# Mutating a minibinder against a phage tail protein

Target, a phage tail protein sequence from the Citrobacter freundii complex: MAGPSTINSNLFKGALLQYYYERRADSEIGGKQFKLAKAAFGTSSLVTQNATSGGGWRISDIPPDFKLGNLNNKFATVNLTLSTTGSTINVTANLTDQDLADSSPHDFNTLVLLDSDDQACAVLCCQQDTLFKGKSFTAYMTIEQKVI

Starting binder, 94 residues: SKELTDEELIKYALKKLKEMTKENEGEDLDVKVDFKKRELSVNGVKTKLPEDGKVYPKSKKTRIKEFELQVKYKDKDGKEVLAALLVIVEYEYN

In silico complex, binder last:
Amino acid sequence: MAGPSTINSNLFKGALLQYYYERRADSEIGGKQFKLAKAAFGTSSLVTQNATSGGGWRISDIPPDFKLGNLNNKFATVNLTLSTTGSTINVTANLTDQDLADSSPHDFNTLVLLDSDDQACAVLCCQQDTLFKGKSFTAYMTIEQKVI
Amino acid sequence: SKELTDEELIKYALKKLKEMTKENEGEDLDVKVDFKKRELSVNGVKTKLPEDGKVYPKSKKTRIKEFELQVKYKDKDGKEVLAALLVIVEYEYN
């Protein structure tokens, strides 16, 4: 028995945004310090429901100029856990019961990583789900730099 | 050094998933992969192995390869966890 095709196609889409690269570059030459800080959870128009019943969710390509204002119905913000391993950057956004203000169910399909100036640095989109107390979500991002 | 093959990238991503889960949640995930059958098992929960990574040009000498992985598992308390991993590898060519 095959489940809905959305299970087999429920890959996330993720992208580092143009702002991230600009801030990284500026910081490297002595500009304002660039620090990833928080993740905001909500929905966006990048994730739309397929027209057919049970068809699942379509995830559009993430525009490089995505802004925090493109995140709708923001229901939670969490501090990031950050570390490095050699040249690898490790980022964790962990949403738990403590991060939800109430017991209401919240539609979720889009997470935005923010720097200390609350500017969007990265976006993760997923098949739409509902988050509520008793259900956790963790996003991991790892960035590796390799020279070839 | 060369670009990771799709199998190498998947193995790398799964290794990072185990490491980050242990560091952040104290969980020792039991991860098994079968590339021939394209199956992934995390703590006994089976799913389809993800699609190959995507490659994007960033500049004349820089390319980005992305891999996206979603897993579901039960933690030590029996709580269901949905975890998403985005692995980004930036390749710089001489």
């Amino acid at each position: 028995m095959a489940g809905p095709s959305t299970i087999n196609s429920n890959l996330f889409k993720g992208a580092l945004l143009q702002y991230y690269y600009e801030r990284r570059a500026d910081s490297e030459i002595g500009g304002k310090q660039f620090k990833l800080a928080k993740a905001a959870f909500g929905t966006s128009s990048l994730v739309t429901q397929n027209a057919t019943s049970g068809g699942g969710w379509r995830i559009s390509d993430i525009p490089p100029d995505f802004k925090l204002g493109n995140l709708n119905n923001k229901f939670a913000t969490v501090n990031l856990t950050l570390s490095t391993t050699g040249s690898t950057i490790n980022v964790t956004a962990n949403l738990t019961d403590q991060d939800l203000a109430d017991s209401s169910p919240h539609d979720f399909n889009t997470l935005v990583l923010l720097d200390s100036d609350d500017q969007a640095c990265a976006v993760l989109c997923c098949q739409q789900d509902t988050l509520f107390k008793g259900k956790s979500f963790t996003a991991y991002m790892t960035i590796e730099q390799k020279v070839i | 050094s060369k670009e990771l093959t799709d199998e190498e990238l998947i193995k790398y991503a799964l290794k990072k998933l185990k490491e980050m889960t242990k560091e952040n949640e104290g969980e020792d995930l039991d991860v098994k992969v079968d590339f021939k059958k394209r199956e992934l098992s995390v703590n006994g929960v089976k799913t389809k192995l993800p699609e190959d990574g995507k490659v994007y040009p960033k500049s004349k000498k820089t390319r980005i390869k992305e891999f996206e992985l979603q897993v579901k598992y039960k933690d030590k308390d029996g709580k269901e966890v949905l975890a998403a991993l985005l692995v980004i590898v930036e390749y710089e060519y001489n």

The binder's sixth strand pairs through backbone hydrogen bonds with the target strand running from T138 toward I148. Its first helix lies over target Y140 and N90, while its fifth strand meets target F12. All structures and outcomes here are computed, so every binding effect is a prediction rather than a measurement.

## 1. T47Q+E92I

Binder T47, in strand 3, has no steady contact, while E92, in strand 6, pairs its backbone with target K146 and I148. Are these mutations worth keeping?

Yes, predicted binding improves, and both are carried forward. I92 keeps the pairing and adds packing against target Q145 and V147, while Q47 still lacks a steady partner. Isoleucine suits strands and nonpolar neighbors, making it the likelier contributor, though neither mutation is tested alone.

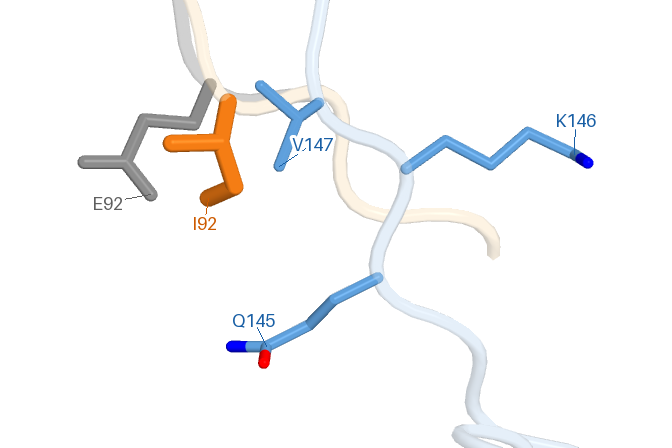
E92I beside target Q145, K146 and V147, with the old side chain gray, the new one orange and target residues blue. Dashes in these pictures mark polar contacts in a single prediction; only those that persist from model to model count as bonds in the text.

## 2. L69F

Binder L69, in strand 5, only grazes target F12. Does phenylalanine strengthen or weaken the complex?

It does neither in the model, so leucine stays. The ring also just brushes F12, suggesting that extra bulk here finds little to grip.

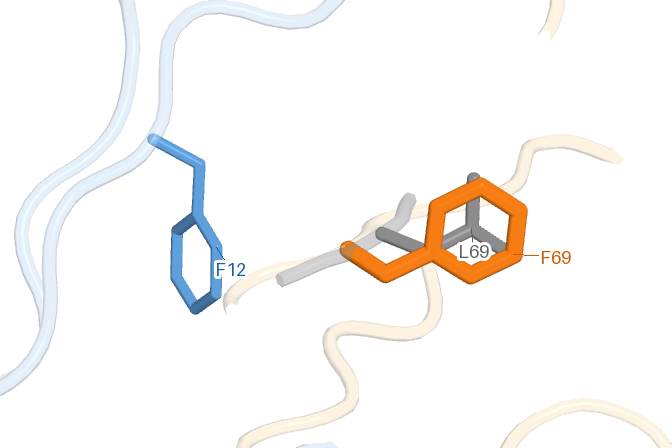
L69F with target F12.

## 3. E68D

Binder E68, in strand 5, rests against target F12 and K13 and hydrogen-bonds to the G14 backbone. Does aspartate raise affinity, lower it or leave it alone?

Predicted affinity is about the same, and E68 remains. The shorter acid loses K13 but keeps the other contacts, so the K13 packing seems dispensable.

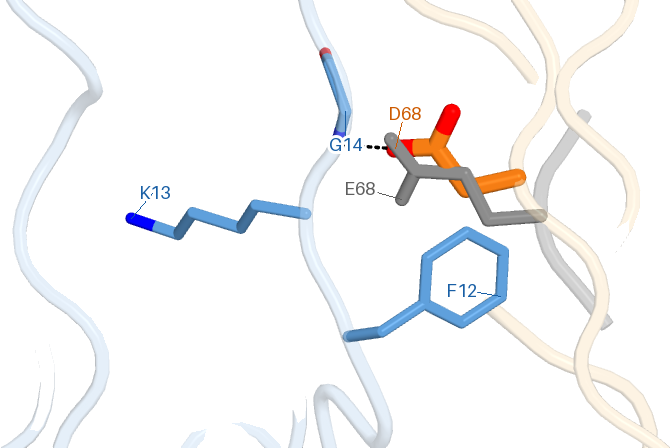
E68D with target F12, K13 and G14.

## 4. L82S

Binder L82, in strand 6, pairs with target S136 and T138 and leans on F137. What does serine mean for binding?

Binding is predicted to improve, and S82 is adopted. Those contacts persist, and binder K72 gains a salt bridge to target D129. A smaller side chain may let neighboring groups settle closer.

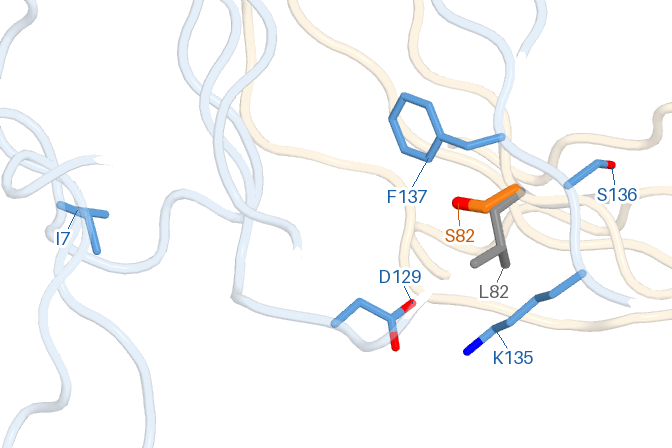
L82S with target I7, D129, S136 and F137.

## 5. S82P

Binder S82 holds the same backbone bonds to target S136 and T138. How does proline fare against the best design so far?

It is predicted to fare far worse, so serine stays. The S136 bond disappears, along with salt bridges from binder K72 and K79 to target D129 and D97. Proline has no backbone NH to donate, which probably frays this end of the pairing.

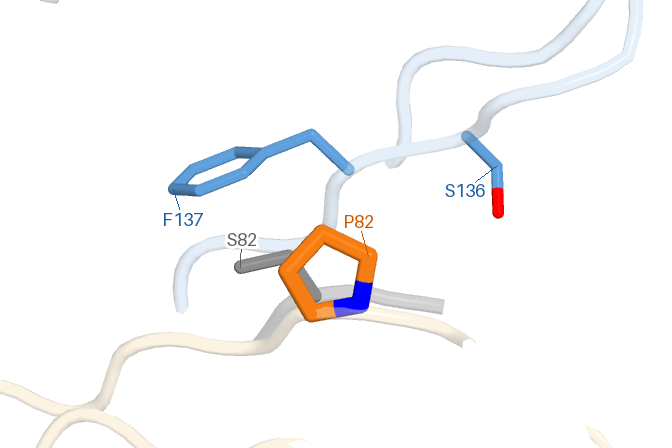
S82P with target S136 and F137.

## 6. I88Y

Binder I88, midway along strand 6, nestles against target L16 and I143 and pairs with T142 and E144. Is tyrosine worth adopting?

No, predicted binding falls sharply. The mutant has no reliable modeled pose, so its contacts cannot be read. The ring may be too large for a space that fits isoleucine.

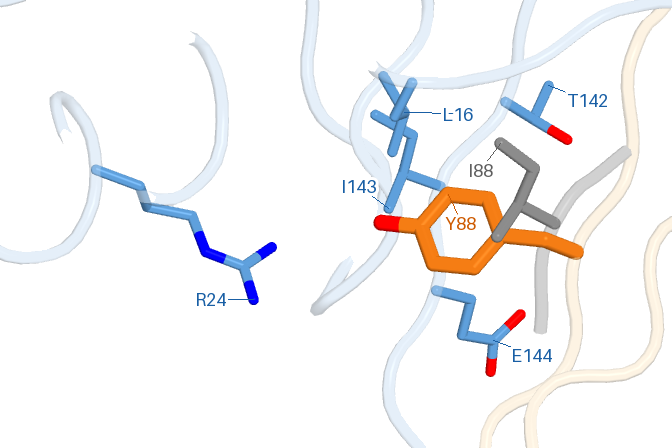
I88Y laid onto the earlier design's pose, with target L16, T142, I143 and E144.

## 7. E25Q+Q70N

Binder E25, in helix 1, hydrogen-bonds to target T138, and Q70, in strand 5, now only skims target L11, C126 and F137. Does this pair tighten or loosen the complex?

The model says it tightens, and both mutations are kept. Q25 bonds to target N94 as well as T138, N70 packs against target F12, and binder K79 gains a bond to target S136. An amide can both donate and accept hydrogen bonds, which may help Q25, but the credit cannot be divided.

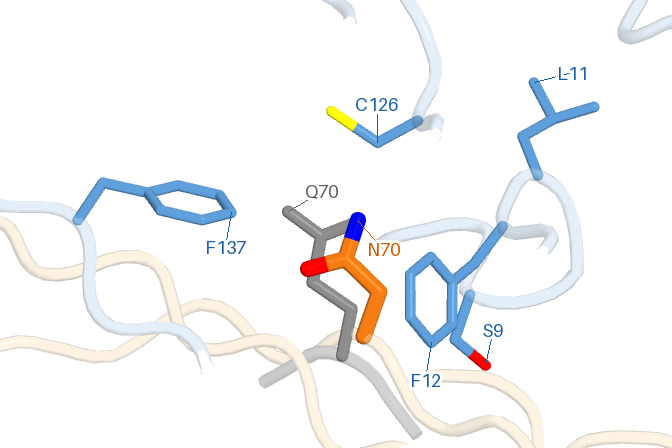
Q70N with target L11, F12, C126 and F137.

## 8. L69M

Binder L69 still lies at the fringe of target F12. Is methionine favorable, unfavorable or neutral for affinity?

It is computed to be unfavorable, so leucine stays. M69 hardly reaches F12 either, and binder Q25 loses its bond to target N94. The local contacts do not explain why methionine costs more than phenylalanine.

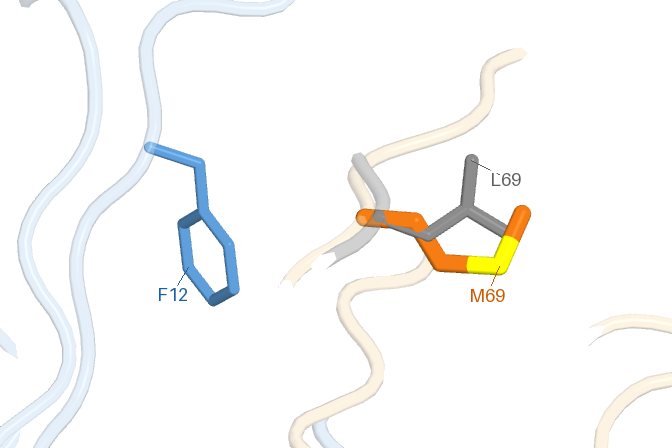
L69M with target F12.

## 9. L85M

Binder L85, in strand 6, lies against target Y140. What is the consequence of methionine?

Predicted binding is essentially unaltered, and L85 remains. M85 covers the same ring, while binder T21 gains a backbone hydrogen bond to it. Either nonpolar chain appears adequate.

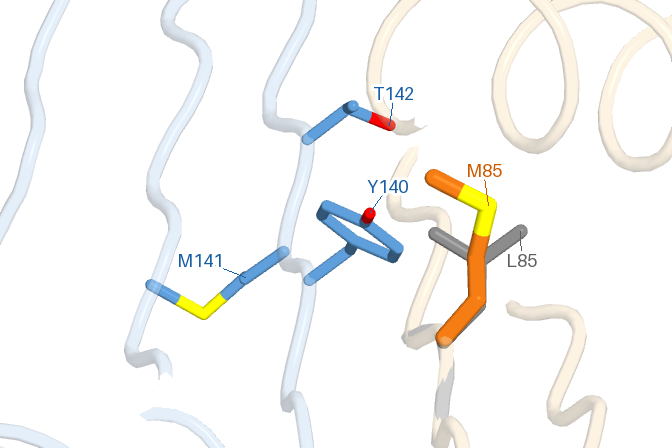
L85M with target Y140, M141 and T142.

## 10. A83L+V87L

In binder strand 6, A83 lightly touches target T138 and Y140, and V87 grazes target T142. How does the double mutant compare?

It performs about equally in the model and is not retained. L83 stays peripheral. L87 packs against target T142, but binder M20 loses that contact, and Q25 loses target N94. Gains and losses may cancel.

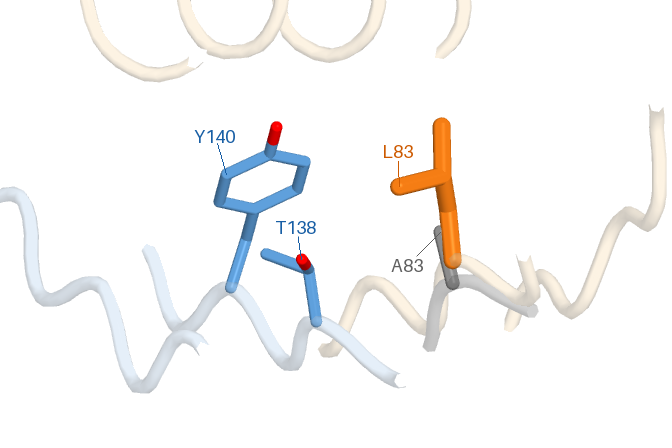
A83L with target T138 and Y140.

## 11. E90L

Binder E90, in strand 6, forms a salt bridge with target R24, hydrogen-bonds to Q145 and pairs with E144 and K146. Would leucine be worth keeping?

No, predicted binding declines steeply. L90 preserves the pairing and packs against target I143 and Q145, but cannot make either polar side-chain interaction. Nonpolar contact is apparently a poor substitute for an acid facing arginine.

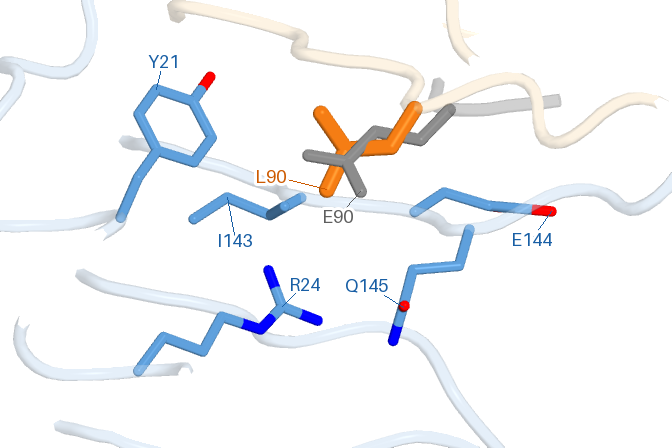
E90L with target R24, I143 and Q145.

## 12. I88T

Binder I88 still sits against target L16 and I143. Does threonine strengthen or weaken the complex?

It greatly weakens the modeled complex and is dropped. The binder shifts, and T88 pairs with target N8 in place of T142 and E144. Threonine is branched like isoleucine but smaller and polar. Together with tyrosine, this suggests the site needs a closely fitting hydrocarbon.

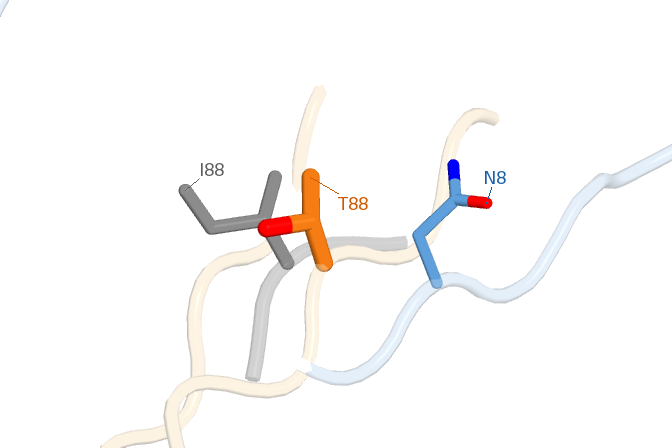
I88T with target N8, the old binder laid onto the new pose.

## 13. K72N+V89Y

Binder K72, in strand 5, touches target I7 and forms a salt bridge with D129, while V89, in strand 6, contacts target K146. Do these mutations enhance affinity, reduce it or leave it unchanged?

They reduce predicted affinity, and neither is kept. Y89 adds packing and a hydrogen bond with target E144, but neutral N72 loses the salt bridge, and binder K16 and M20 lose target T142. The missing charge is a plausible cause, though tyrosine could also contribute.

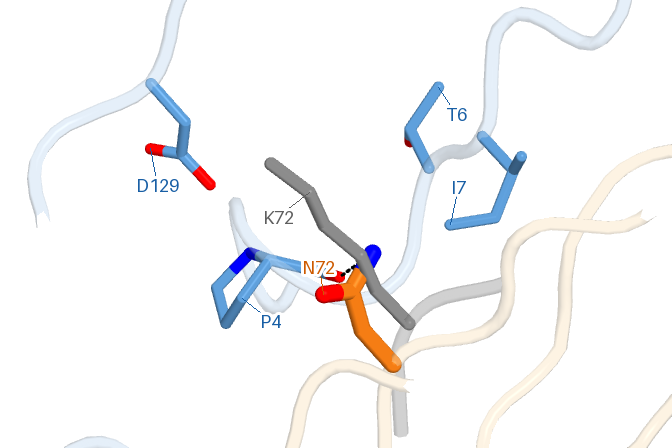
K72N with target I7 and D129.

## 14. E68G

Binder E68 still contacts target F12, K13 and the G14 backbone. What follows from removing its side chain?

Predicted binding improves greatly, and G68 is adopted. Glycine scarcely touches F12, and binder K16 and K79 lose hydrogen bonds. However, binder K48 now pairs with target N8 and packs against S9, while N70 reaches target C126. Since aspartate makes little difference, either acid may obstruct a closer fit that glycine permits.

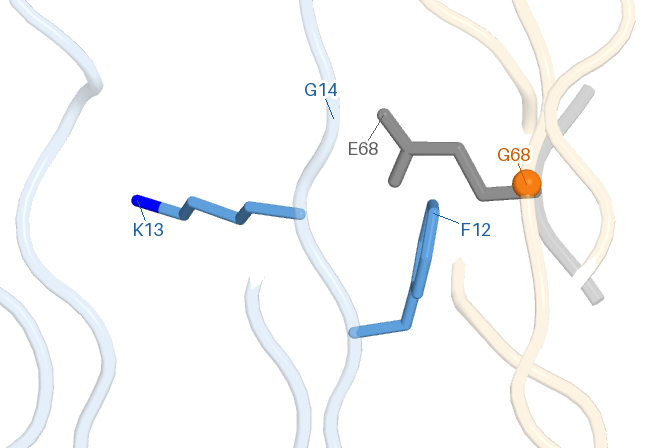
E68G with target F12, K13 and G14.

## 15. K48R

Binder K48, in strand 3, has those new contacts with target N8 and S9. How does arginine compare?

It is predicted to do about as well, so lysine stays. Both contacts survive, as expected of a backbone bond and packing that either long chain can supply.

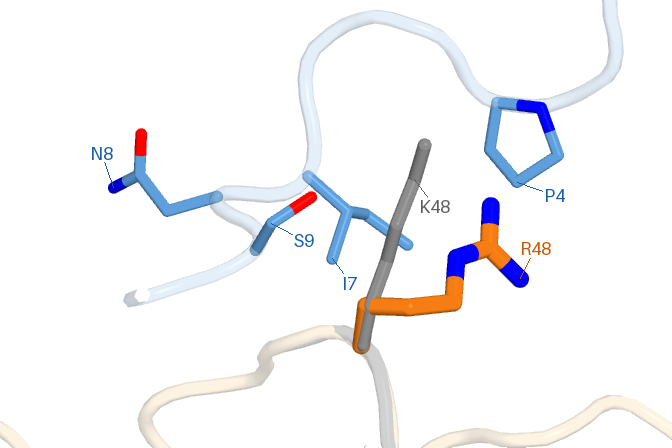
K48R with target N8 and S9.

## 16. Y12K

Binder Y12, in helix 1, hydrogen-bonds to target E144. Is lysine worth adopting?

Not especially, since predicted binding barely changes and Y12 remains. K12 makes a salt bridge with the same glutamate, apparently trading one polar link for another of similar value.

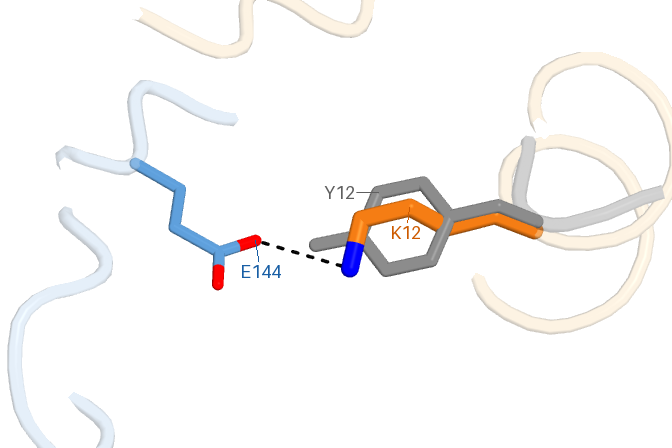
Y12K with target E144.

## 17. L85Q+Y91L

In binder strand 6, L85 covers target Y140, and Y91 rests on target K146 and I148. Does this pair strengthen or weaken the complex?

It weakens the modeled complex substantially and is discarded. Q85 only brushes Y140, and L91 loses I148. Binder Q25, Q47 and K48 also lose bonds to target N94, N10 and N8, respectively. Reduced nonpolar coverage may be responsible, but neither mutation is isolated.

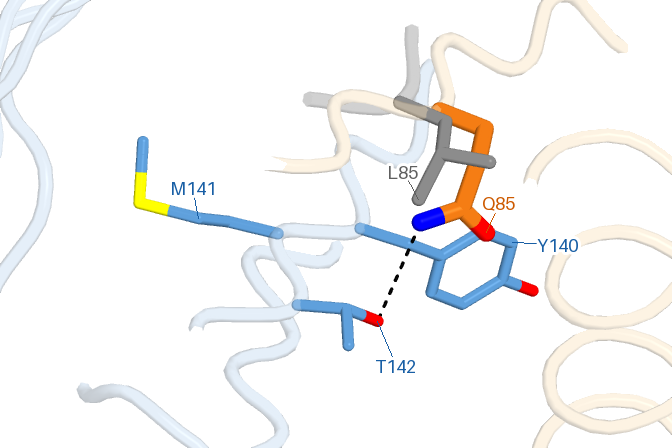
L85Q with target Y140, M141 and T142.

## 18. E66R

Binder E66, in strand 5, makes only glancing contact with target G14. Is arginine a gain, a loss or neutral for affinity?

It is a predicted loss, so E66 stays. R66 hydrogen-bonds to the G14 backbone, but binder Q25 loses target N94, and K48 loses target S9. The longer chain may disturb how the binder sits.

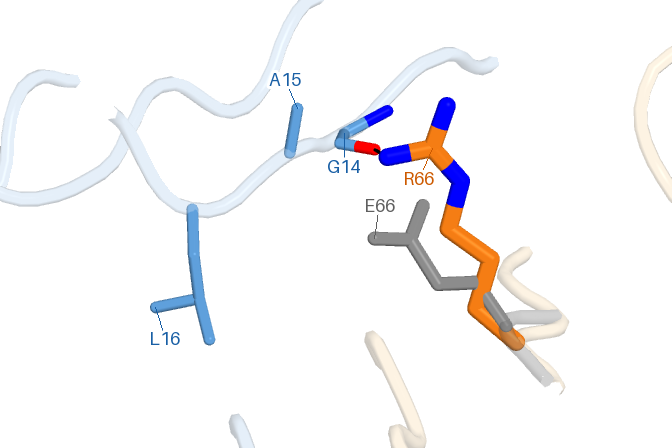
E66R with target G14, A15 and L16.

## The resulting design

The overall best is mutant 14, carrying E25Q+T47Q+E68G+Q70N+L82S+E92I. It is predicted to bind far better than the starting design, with a confidently modeled interface.

Final binder: SKELTDEELIKYALKKLKEMTKENQGEDLDVKVDFKKRELSVNGVKQKLPEDGKVYPKSKKTRIKEFGLNVKYKDKDGKEVSAALLVIVEYIYN

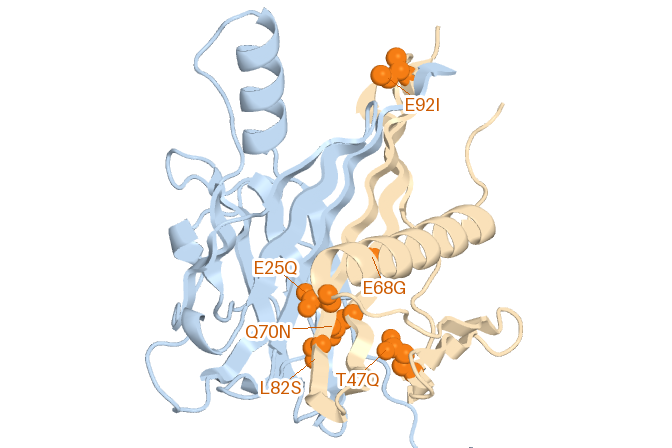
The final complex, with the target pale blue, the binder pale orange and side chains that differ from the start shown as orange spheres.

## What this target wants

The predictions favor an unbroken pairing between binder residues 82–94 and target S136–I148. Along it, they favor isoleucine at binder 88 against target L16 and I143, and glutamate at 90 facing target R24. Serine suits binder 82, and leucine or methionine suits 85 over target Y140. Binder Y91 and I92 cover the far end, though their support comes from paired mutations.

Beside that strand, the predictions favor glycine at binder 68, probably leaving room for strand 3 to meet target N8. Amides at binder 25 and 70 and a lysine at 72 facing target D129 also look useful, although none is changed alone.

The models argue against proline at binder 82, tyrosine or threonine at 88, leucine at 90, methionine at 69 and arginine at 66. An added contact is not enough by itself, as the predicted losses with L90 and R66 show.